# Shaping a nanobody against a YlxR domain-containing protein

A cysteine lies among the acidic side chains of a helix in our target, a YlxR domain-containing protein from Bacillota. That helix, a nearby strand and their adjoining loops form the site for a 118-residue nanobody. Every structure and binding outcome here is a prediction, with no experimental measurement behind it.

Target sequence: MKVKKIPQRSCIGCGTKKDKKDLIRIVRTPDGDIVLDRTGKKAGRGAYVCDDPSCIQKAFASKSLERAFDIPVSKECKDALLEELKKS

Starting nanobody: ELQLVESGGGLVQAGGSLTVSCAASGFTIRYYFMGWSRQAPGKERELVAYITTVGTTKYEDTVKGRFTISRDNAKNTLYLQMNSLKPEDTAMYYCARVASAILKPTYWGQGTQVTVSG

Predicted starting complex, target first:
């Protein structure tokens, strides 16, 4: 029985490639909102980050989100995402 | 279809209080920054309060300490409690979905008029 390939994505914080299911998905919706997508089903461009405080902090301290989404990202947006992610 | 429907506006005397509300449909407000904008006669529309996805609130200086934004995620409803109202608060008040990336409203309702006399 062949094992089905699991899609992989790179963490925008550390660059490590992991199975998509093991990464946190952040979405830029078609309307320009940036939201946490826990279902994997929200429409829009996805960016992925390890569920690790170090990787999360690196991703949000750099321009990784701005590059992934091709828009500015406010401090307030990053702070809210960081706070939401701390609630595991 | 995304809809924001404001209600609760009216005429109030200076020093009084009023709560306006906003029923949202077509999306779940829990996952978005939400806010209230107002447009006074002869002025540009301005965002006076917003609430983040994690419940953090922010206010323009002219309304700090007097206005309180809140929401009820179960009812998909946003509120603005306005206390110590002044004639300068007279405006059309718009419920807004706020694009978190740029902190600007991207969707508005039709608004509810608040008129402060005295």
């Amino acid at each position: 029985m062949k094992v089905k390939k699991i899609p992989q994505r790179s963490c925008i914080g550390c660059g490590t490639k992991k199975d998509k299911k093991d990464l946190i998905r952040i979405v830029r919706t078609p309307d320009g909102d940036i939201v946490l997508d826990r279902t994997g089903k929200k429409a829009g461009r996805g960016a992925y980050v390890c569920d690790d405080p170090s990787c999360i902090q690196k991703a949000f301290a750099s321009k990784s989100l701005e590059r992934a989404f091709d828009i500015p990202v406010s401090k307030e947006c990053k702070d809210a995402l960081l706070e939401e992610l701390k609630k595991s | 279809e995304l809809q924001l429907v404001e209600s609760g506006g009216g005429l109030v005397q200076a020093g009084g209080s009023l709560t306006v509300s906003c029923a949202a449909s077509g999306f779940t407000i829990r996952y978005y920054f939400m806010g209230w904008s107002r447009q006074a006669p002869g002025k540009e529309r301005e965002l006076v309060a917003y609430i983040t996805t994690v419940g953090t609130t922010k206010y323009e200086d002219t309304v700090k300490g007097r206005f309180t934004i809140s929401r009820d995620n179960a009812k998909n409803t946003l509120y603005l409690q306005m206390n110590s109202l002044k004639p300068e608060d007279t405006a059309m008040y718009y419920c807004a979905r706020v694009a978190s990336a740029i902190l600007k409203p991207t969707y508005w309702g039709q608004g509810t008029q608040v008129t402060v006399s005295g």

Numbering runs sequentially along each chain and follows no antibody scheme. At the start, the binder's CDR1 and CDR3 loops both touch the cysteine, Cys77, while CDR2 rests farther along the helix. Each round modifies the working design, the best one so far, and only improvements are carried forward.

Round 1. Y32H/L103H replaces binder Tyr32, which rests on target Asp33, and binder Leu103, which lies against target Ser74 and Glu76. With these substitutions, predicted affinity falls. The variant cannot be placed reliably on the target. Histidine may pack less well at either position, but the two effects cannot be separated.

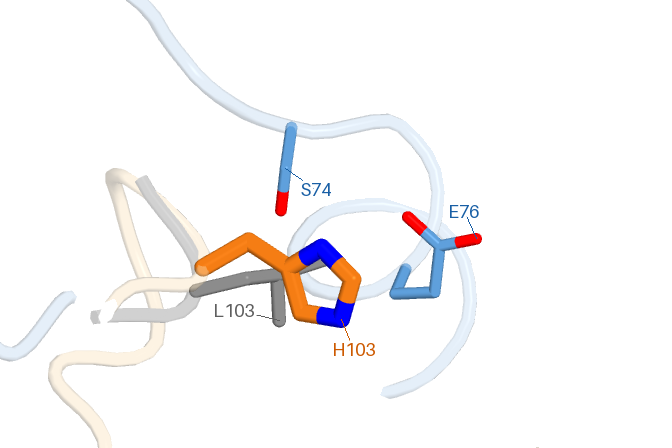
L103H beside target Ser74 and Glu76, with the old side chain in gray, the new one in orange and target residues in blue. Throughout, dashed lines are the polar contacts of just the one model drawn; a bond that most other predictions lack is treated as absent in the text.

Round 2. Y31Q changes a CDR1 tyrosine that only grazes target Val35. The prediction places it level with the working design, so the tyrosine stays. Glutamine brushes target Val35 and Lys42, which suggests a peripheral position where neither side chain contributes much.

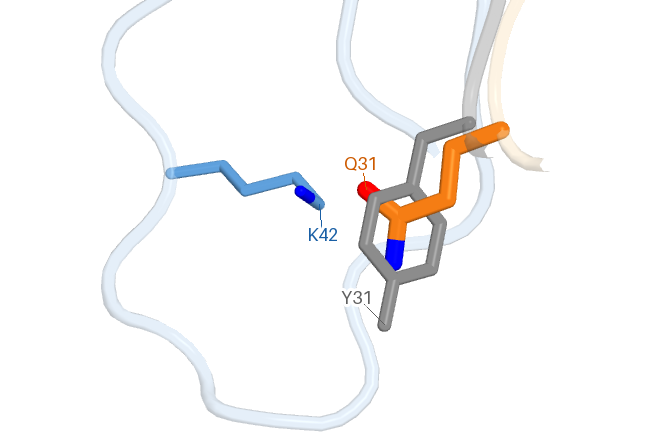
Y31Q with target Lys42.

Round 3. S100K alters a CDR3 serine that hydrogen-bonds to the backbone of target Ile34, touches Cys77 and bonds through its own backbone to Ser74. The variant is predicted to underperform the working design. No dependable binding arrangement emerges, perhaps because lysine is too long for this spot, however well its charge suits an acidic site.

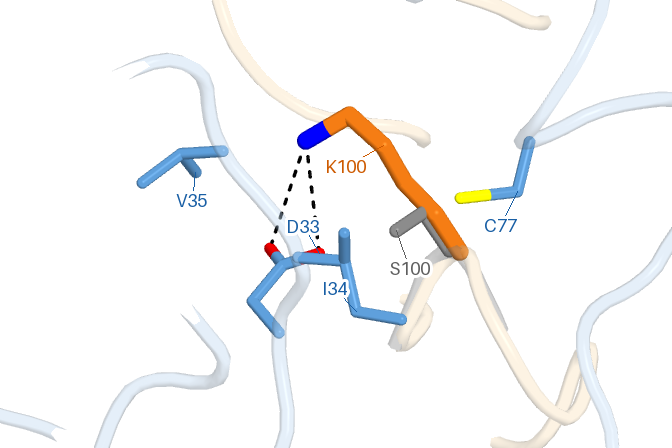
S100K with target Asp33, Ile34, Val35 and Cys77.

Round 4. Y32N/V98R changes two binder neighbors of target Asp33: Tyr32 leans on it, and Val98 in CDR3 just reaches it. Modelled binding is far worse than that of the working design. The geometry of the complex is uncertain, so the lost ring, the bulky arginine or both could be responsible.

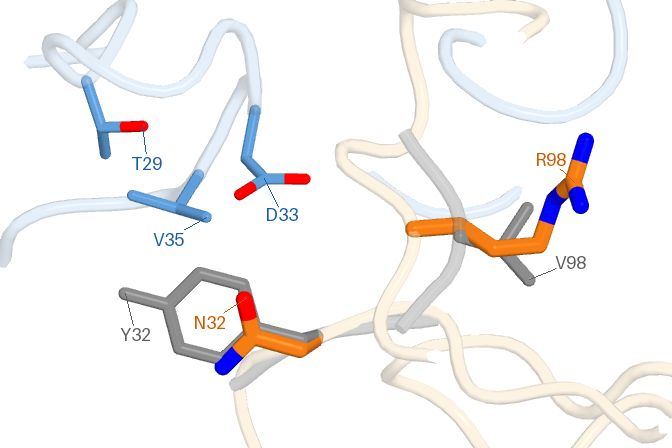
Y32N/V98R laid onto the earlier design's pose, with target Thr29, Asp33 and Val35.

Round 5. S100F/A101Y puts aromatic rings on binder Ser100, beside the target cysteine, and binder Ala101, which touches target Ile34 and pairs backbone to backbone with Ser74. Given this pair, binding is expected to be greatly diminished. The variant has no trustworthy placement. Two large rings probably keep CDR3 from coming close enough for its backbone hydrogen bonds.

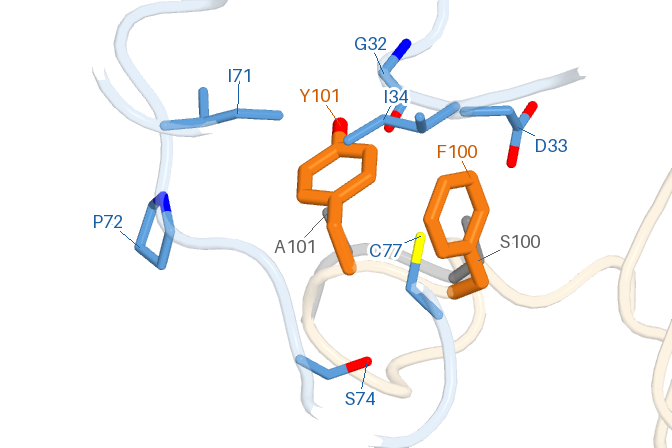
S100F/A101Y laid onto the earlier design's pose, with target residues including Ile34, Ile71, Ser74 and Cys77.

Round 6. A101T changes only the binder alanine that meets target Ile34 and Ser74. The substitution is computed to be affinity-reducing. Its contacts cannot be read with confidence, but the result suggests that even a small branched side chain crowds this position.

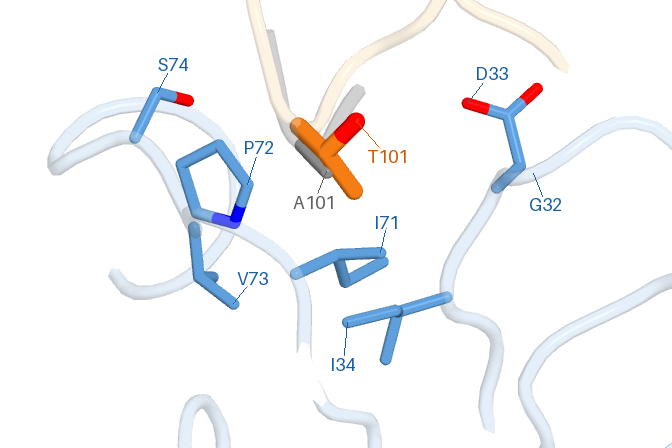
A101T with target residues including Ile34, Ile71, Pro72 and Ser74.

Round 7. T52I replaces a CDR2 threonine in faint contact with target Ala80. Through this change predicted affinity rises, and the variant becomes the working design. Binder Ile52 now packs against target Glu76, and binder Tyr50 gains both packing and a hydrogen bond there. Enclosing that glutamate apparently outweighs the losses: binder Tyr32 and Arg97 give up their packing and salt bridge with target Asp33, and binder Val54 leaves target Ala80.

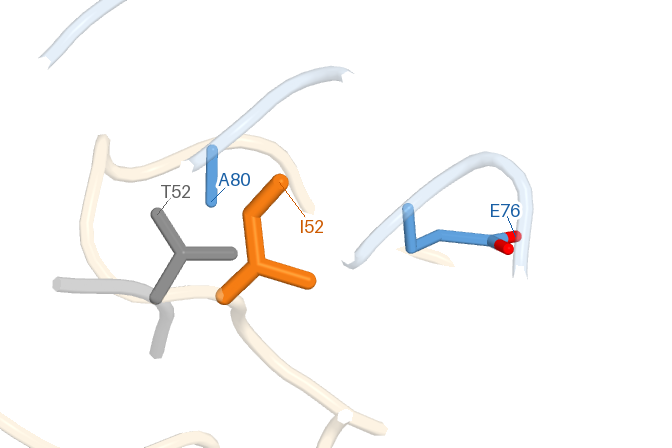
T52I with target Glu76 and Ala80.

Round 8. A101L enlarges the CDR3 alanine, which touches target Ile34 and now shares backbone hydrogen bonds with both Gly32 and Ser74. The prediction puts it far below the working design. No reliable complex results. Taken with the threonine result, this points to a tight space where extra bulk is costly, even when it is hydrophobic.

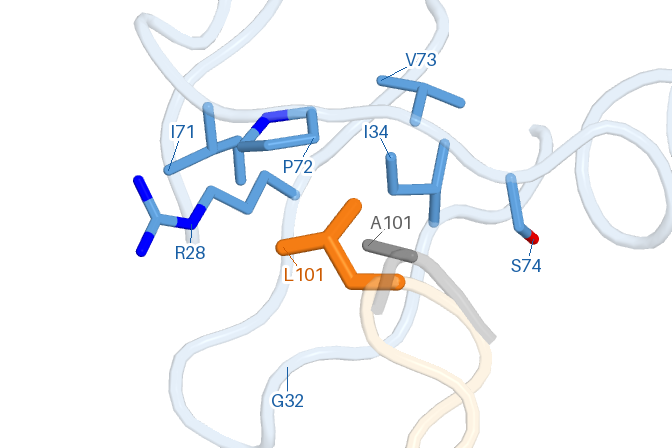
A101L with target residues including Arg28, Ile34, Ile71 and Ser74.

Round 9. Y107R swaps out a CDR3 tyrosine that hydrogen-bonds to target Asp31. As modelled, the binder underperforms the working design. Arginine makes a salt bridge to Asp31 and binder Tyr32 returns to target Asp33, but binder Ile52 loses target Glu76. The new charge pair may shift the nanobody at the expense of its helix contact.

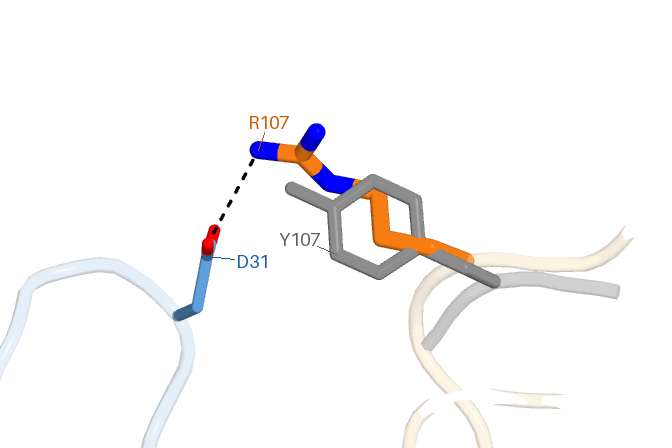
Y107R with target Asp31.

Round 10. S100N revisits the binder serine that touches target Cys77, bonds to the Ile34 backbone and uses its own backbone to bond with Asp33 and Ser74. Predicted binding is better than that of the working design, and the substitution is kept. Asparagine preserves all those contacts and adds packing against target Asp33. A slightly larger polar group seems to fill the space better, although the hydrogen bonds from binder Ala101 to target Gly32 and from binder Tyr107 to target Asp31 disappear.

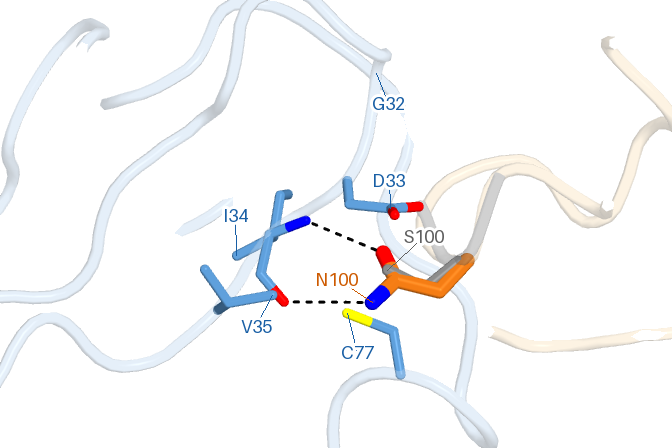
S100N with target Gly32, Asp33, Ile34, Val35 and Cys77.

Round 11. F33R replaces the CDR1 phenylalanine that covers Glu76, Cys77 and Ala80 on the target helix. With arginine there, much weaker binding is expected. The nanobody's position becomes uncertain. Despite the surrounding acids, this patch probably needs a nonpolar face over its cysteine and alanine.

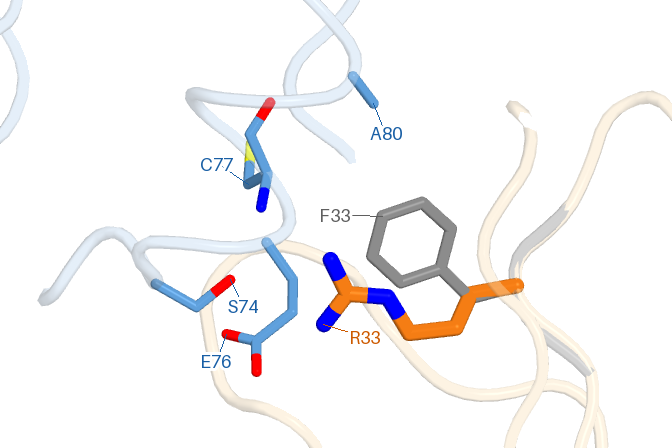
F33R laid onto the earlier design's pose, with target Ser74, Glu76, Cys77 and Ala80.

Round 12. A99Q/N100M changes binder Ala99, which skims target Gly32 and Asp33, and binder Asn100, which bonds to the target's Ile34 backbone. The pair is predicted to be strongly affinity-reducing. Glutamine rests on target Gly32, while methionine keeps the position's main-chain hydrogen bonds and reaches target Val35. However, the side-chain bond to Ile34 is gone, as is binder Ala101's packing there. Loosening the hold on Ile34 is a plausible cause, though neither substitution is tested alone.

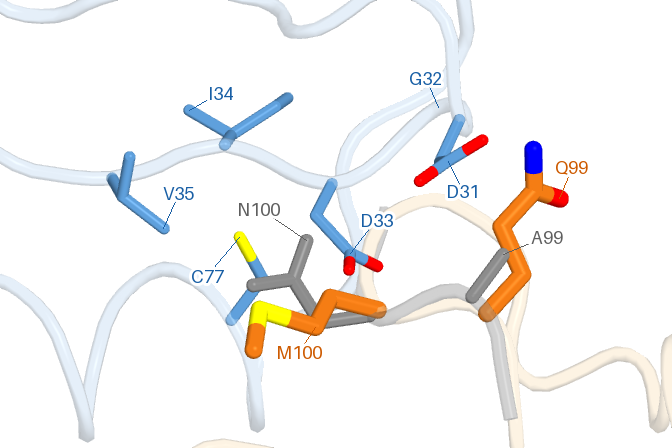
A99Q/N100M with target Asp31 through Val35 and Cys77.

Round 13. L103D puts an acid in place of the CDR3 leucine lying against target Ser74 and Glu76. With this modification, computed affinity falls steeply. Aspartate gains a hydrogen bond to Ser74 but brings its negative charge close to Glu76. Repulsion and lost nonpolar packing likely dominate, even though binder Lys58 now touches that glutamate.

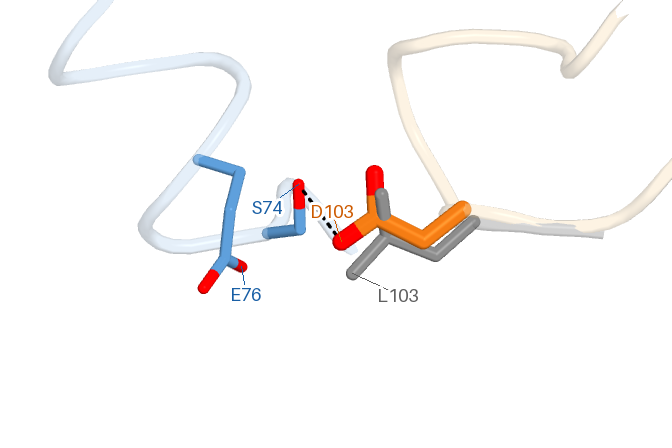
L103D with target Ser74 and Glu76.

Round 14. N100Y replaces the binder asparagine nestled among target Asp33, Ile34, Ser74 and Cys77. Its predicted binding lands far below that of the working design. No convincing fit is found. Together with the lysine, phenylalanine and methionine variants, this suggests that only a compact hydrogen-bonding side chain suits the position.

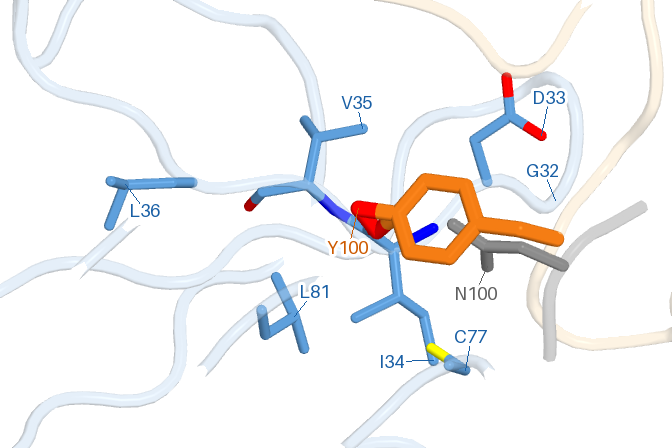
N100Y with target residues including Ile34, Leu36, Cys77 and Leu81.

Round 15. V54I/A99N changes Val54 in CDR2, which touches target Glu83, and Ala99 in CDR3, which hardly reaches target Gly32 and Asp33. The variant is predicted to outperform the working design and takes its place. Isoleucine spreads across target Asp79, Ala80 and Glu83, and asparagine hydrogen-bonds to the Gly32 backbone. Both look useful, but the gain cannot be assigned to either alone.

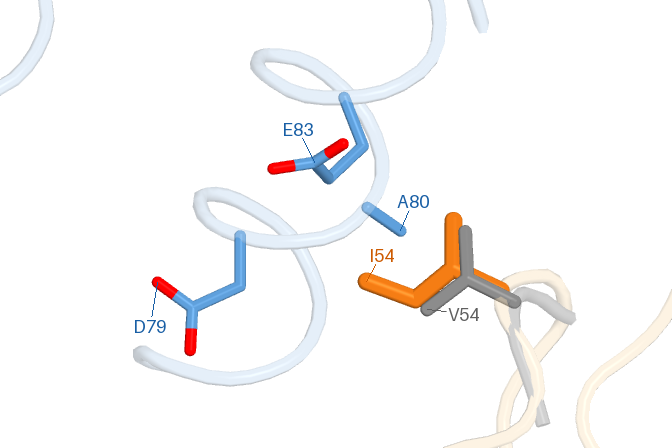
V54I with target Asp79, Ala80 and Glu83.

Round 16. T53H exchanges a CDR2 threonine that lightly brushes target Ala80. Computed binding is worse than that of the working design. Histidine packs against target Glu84 and hydrogen-bonds to it, but binder Phe33 loses target Cys77 and Ala80, and binder Ile52 loses target Glu76. A new contact at the edge appears to pry the center apart.

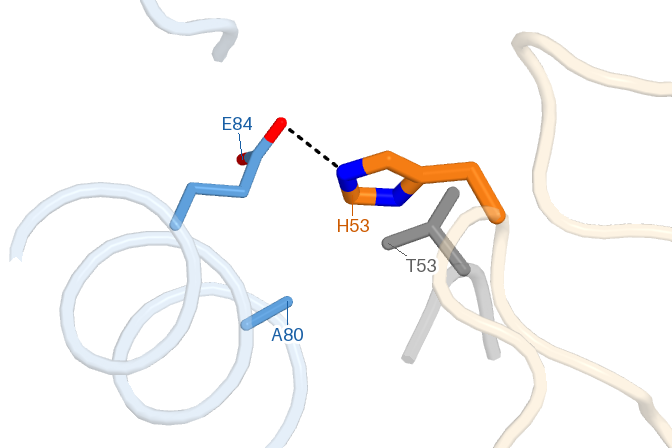
T53H with target Ala80 and Glu84.

Round 17. N99F removes the CDR3 asparagine that bonds to the backbone of target Gly32. Given this substitution, binding is expected to diminish. Phenylalanine lies against Gly32, but its ring cannot replace the hydrogen bond, which seems to be worth more here than packing.

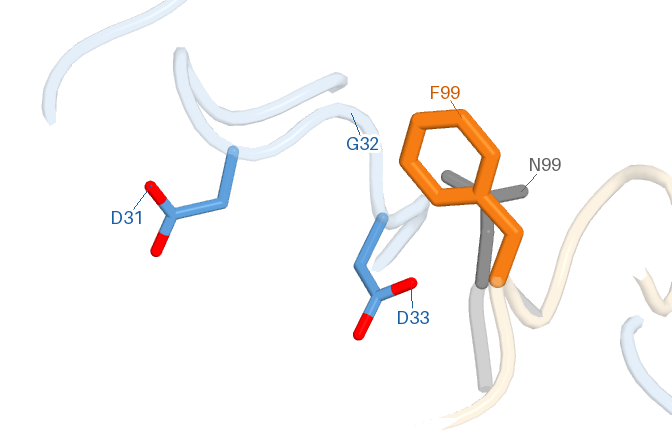
N99F with target Asp31, Gly32 and Asp33.

Round 18. V98D changes the CDR3 valine in marginal contact with target Asp33. The prediction marks it as strongly affinity-reducing. The variant cannot be positioned with confidence, and so slight an original contact does not explain the loss. Valine may support the loop's shape, which would also fit the result with arginine in round 4.

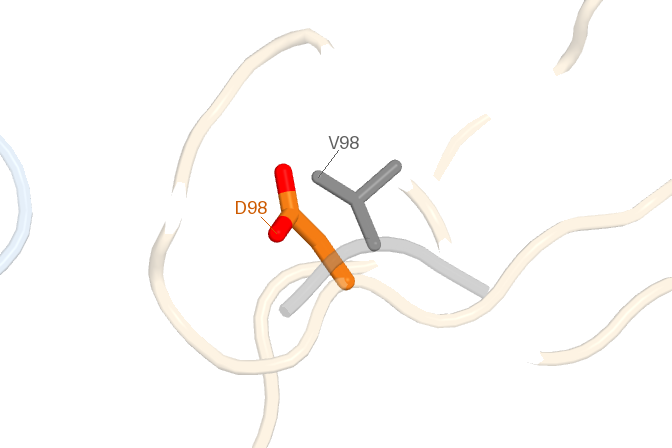
V98D, with no target residue close enough to be drawn.

The best design is the one from round 15. It carries T52I/V54I/A99N/S100N, has a confidently modelled interface and is predicted to bind far better than the starting nanobody.

Final nanobody: ELQLVESGGGLVQAGGSLTVSCAASGFTIRYYFMGWSRQAPGKERELVAYIITIGTTKYEDTVKGRFTISRDNAKNTLYLQMNSLKPEDTAMYYCARVNNAILKPTYWGQGTQVTVSG

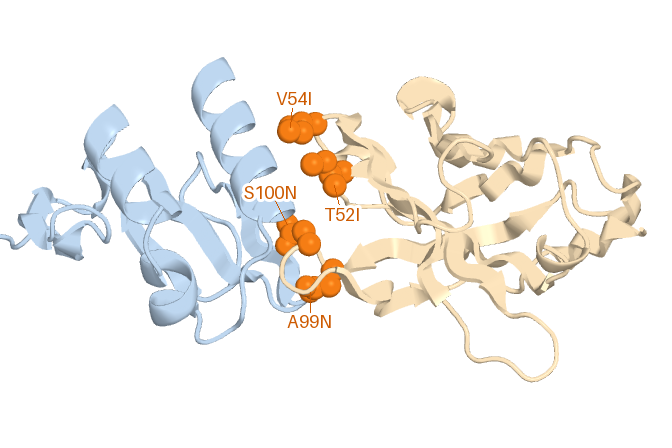
The final complex, with the target in pale blue, the binder in pale orange and side chains that differ from the start as orange spheres.

So what does this target want from a binder? Along its helix, the predictions favor nonpolar cover: binder Phe33 over target Cys77 and Ala80, binder Ile52 and Leu103 against target Glu76, and probably binder Ile54 across target Asp79, Ala80 and Glu83. Polar partners complete that surface, with binder Tyr50 hydrogen-bonding to target Glu76 and binder Lys58 forming a salt bridge to it.

Along the target's strand and loops, the predictions favor a compact CDR3 that can reach the backbone. Binder Asn100 bonds to target Ile34, binder Asn99 bonds to target Gly32, and a small Ala101 lets the binder's main chain pair with target Ser74. Binder Arg97 supplies a salt bridge to target Asp31.

The predictions argue against bulk at binder positions 100 and 101, a ring at 99, and charge in place of Phe33 or Val98. They also disfavor an acid beside target Glu76, and any new bond at the rim that costs packing at the center.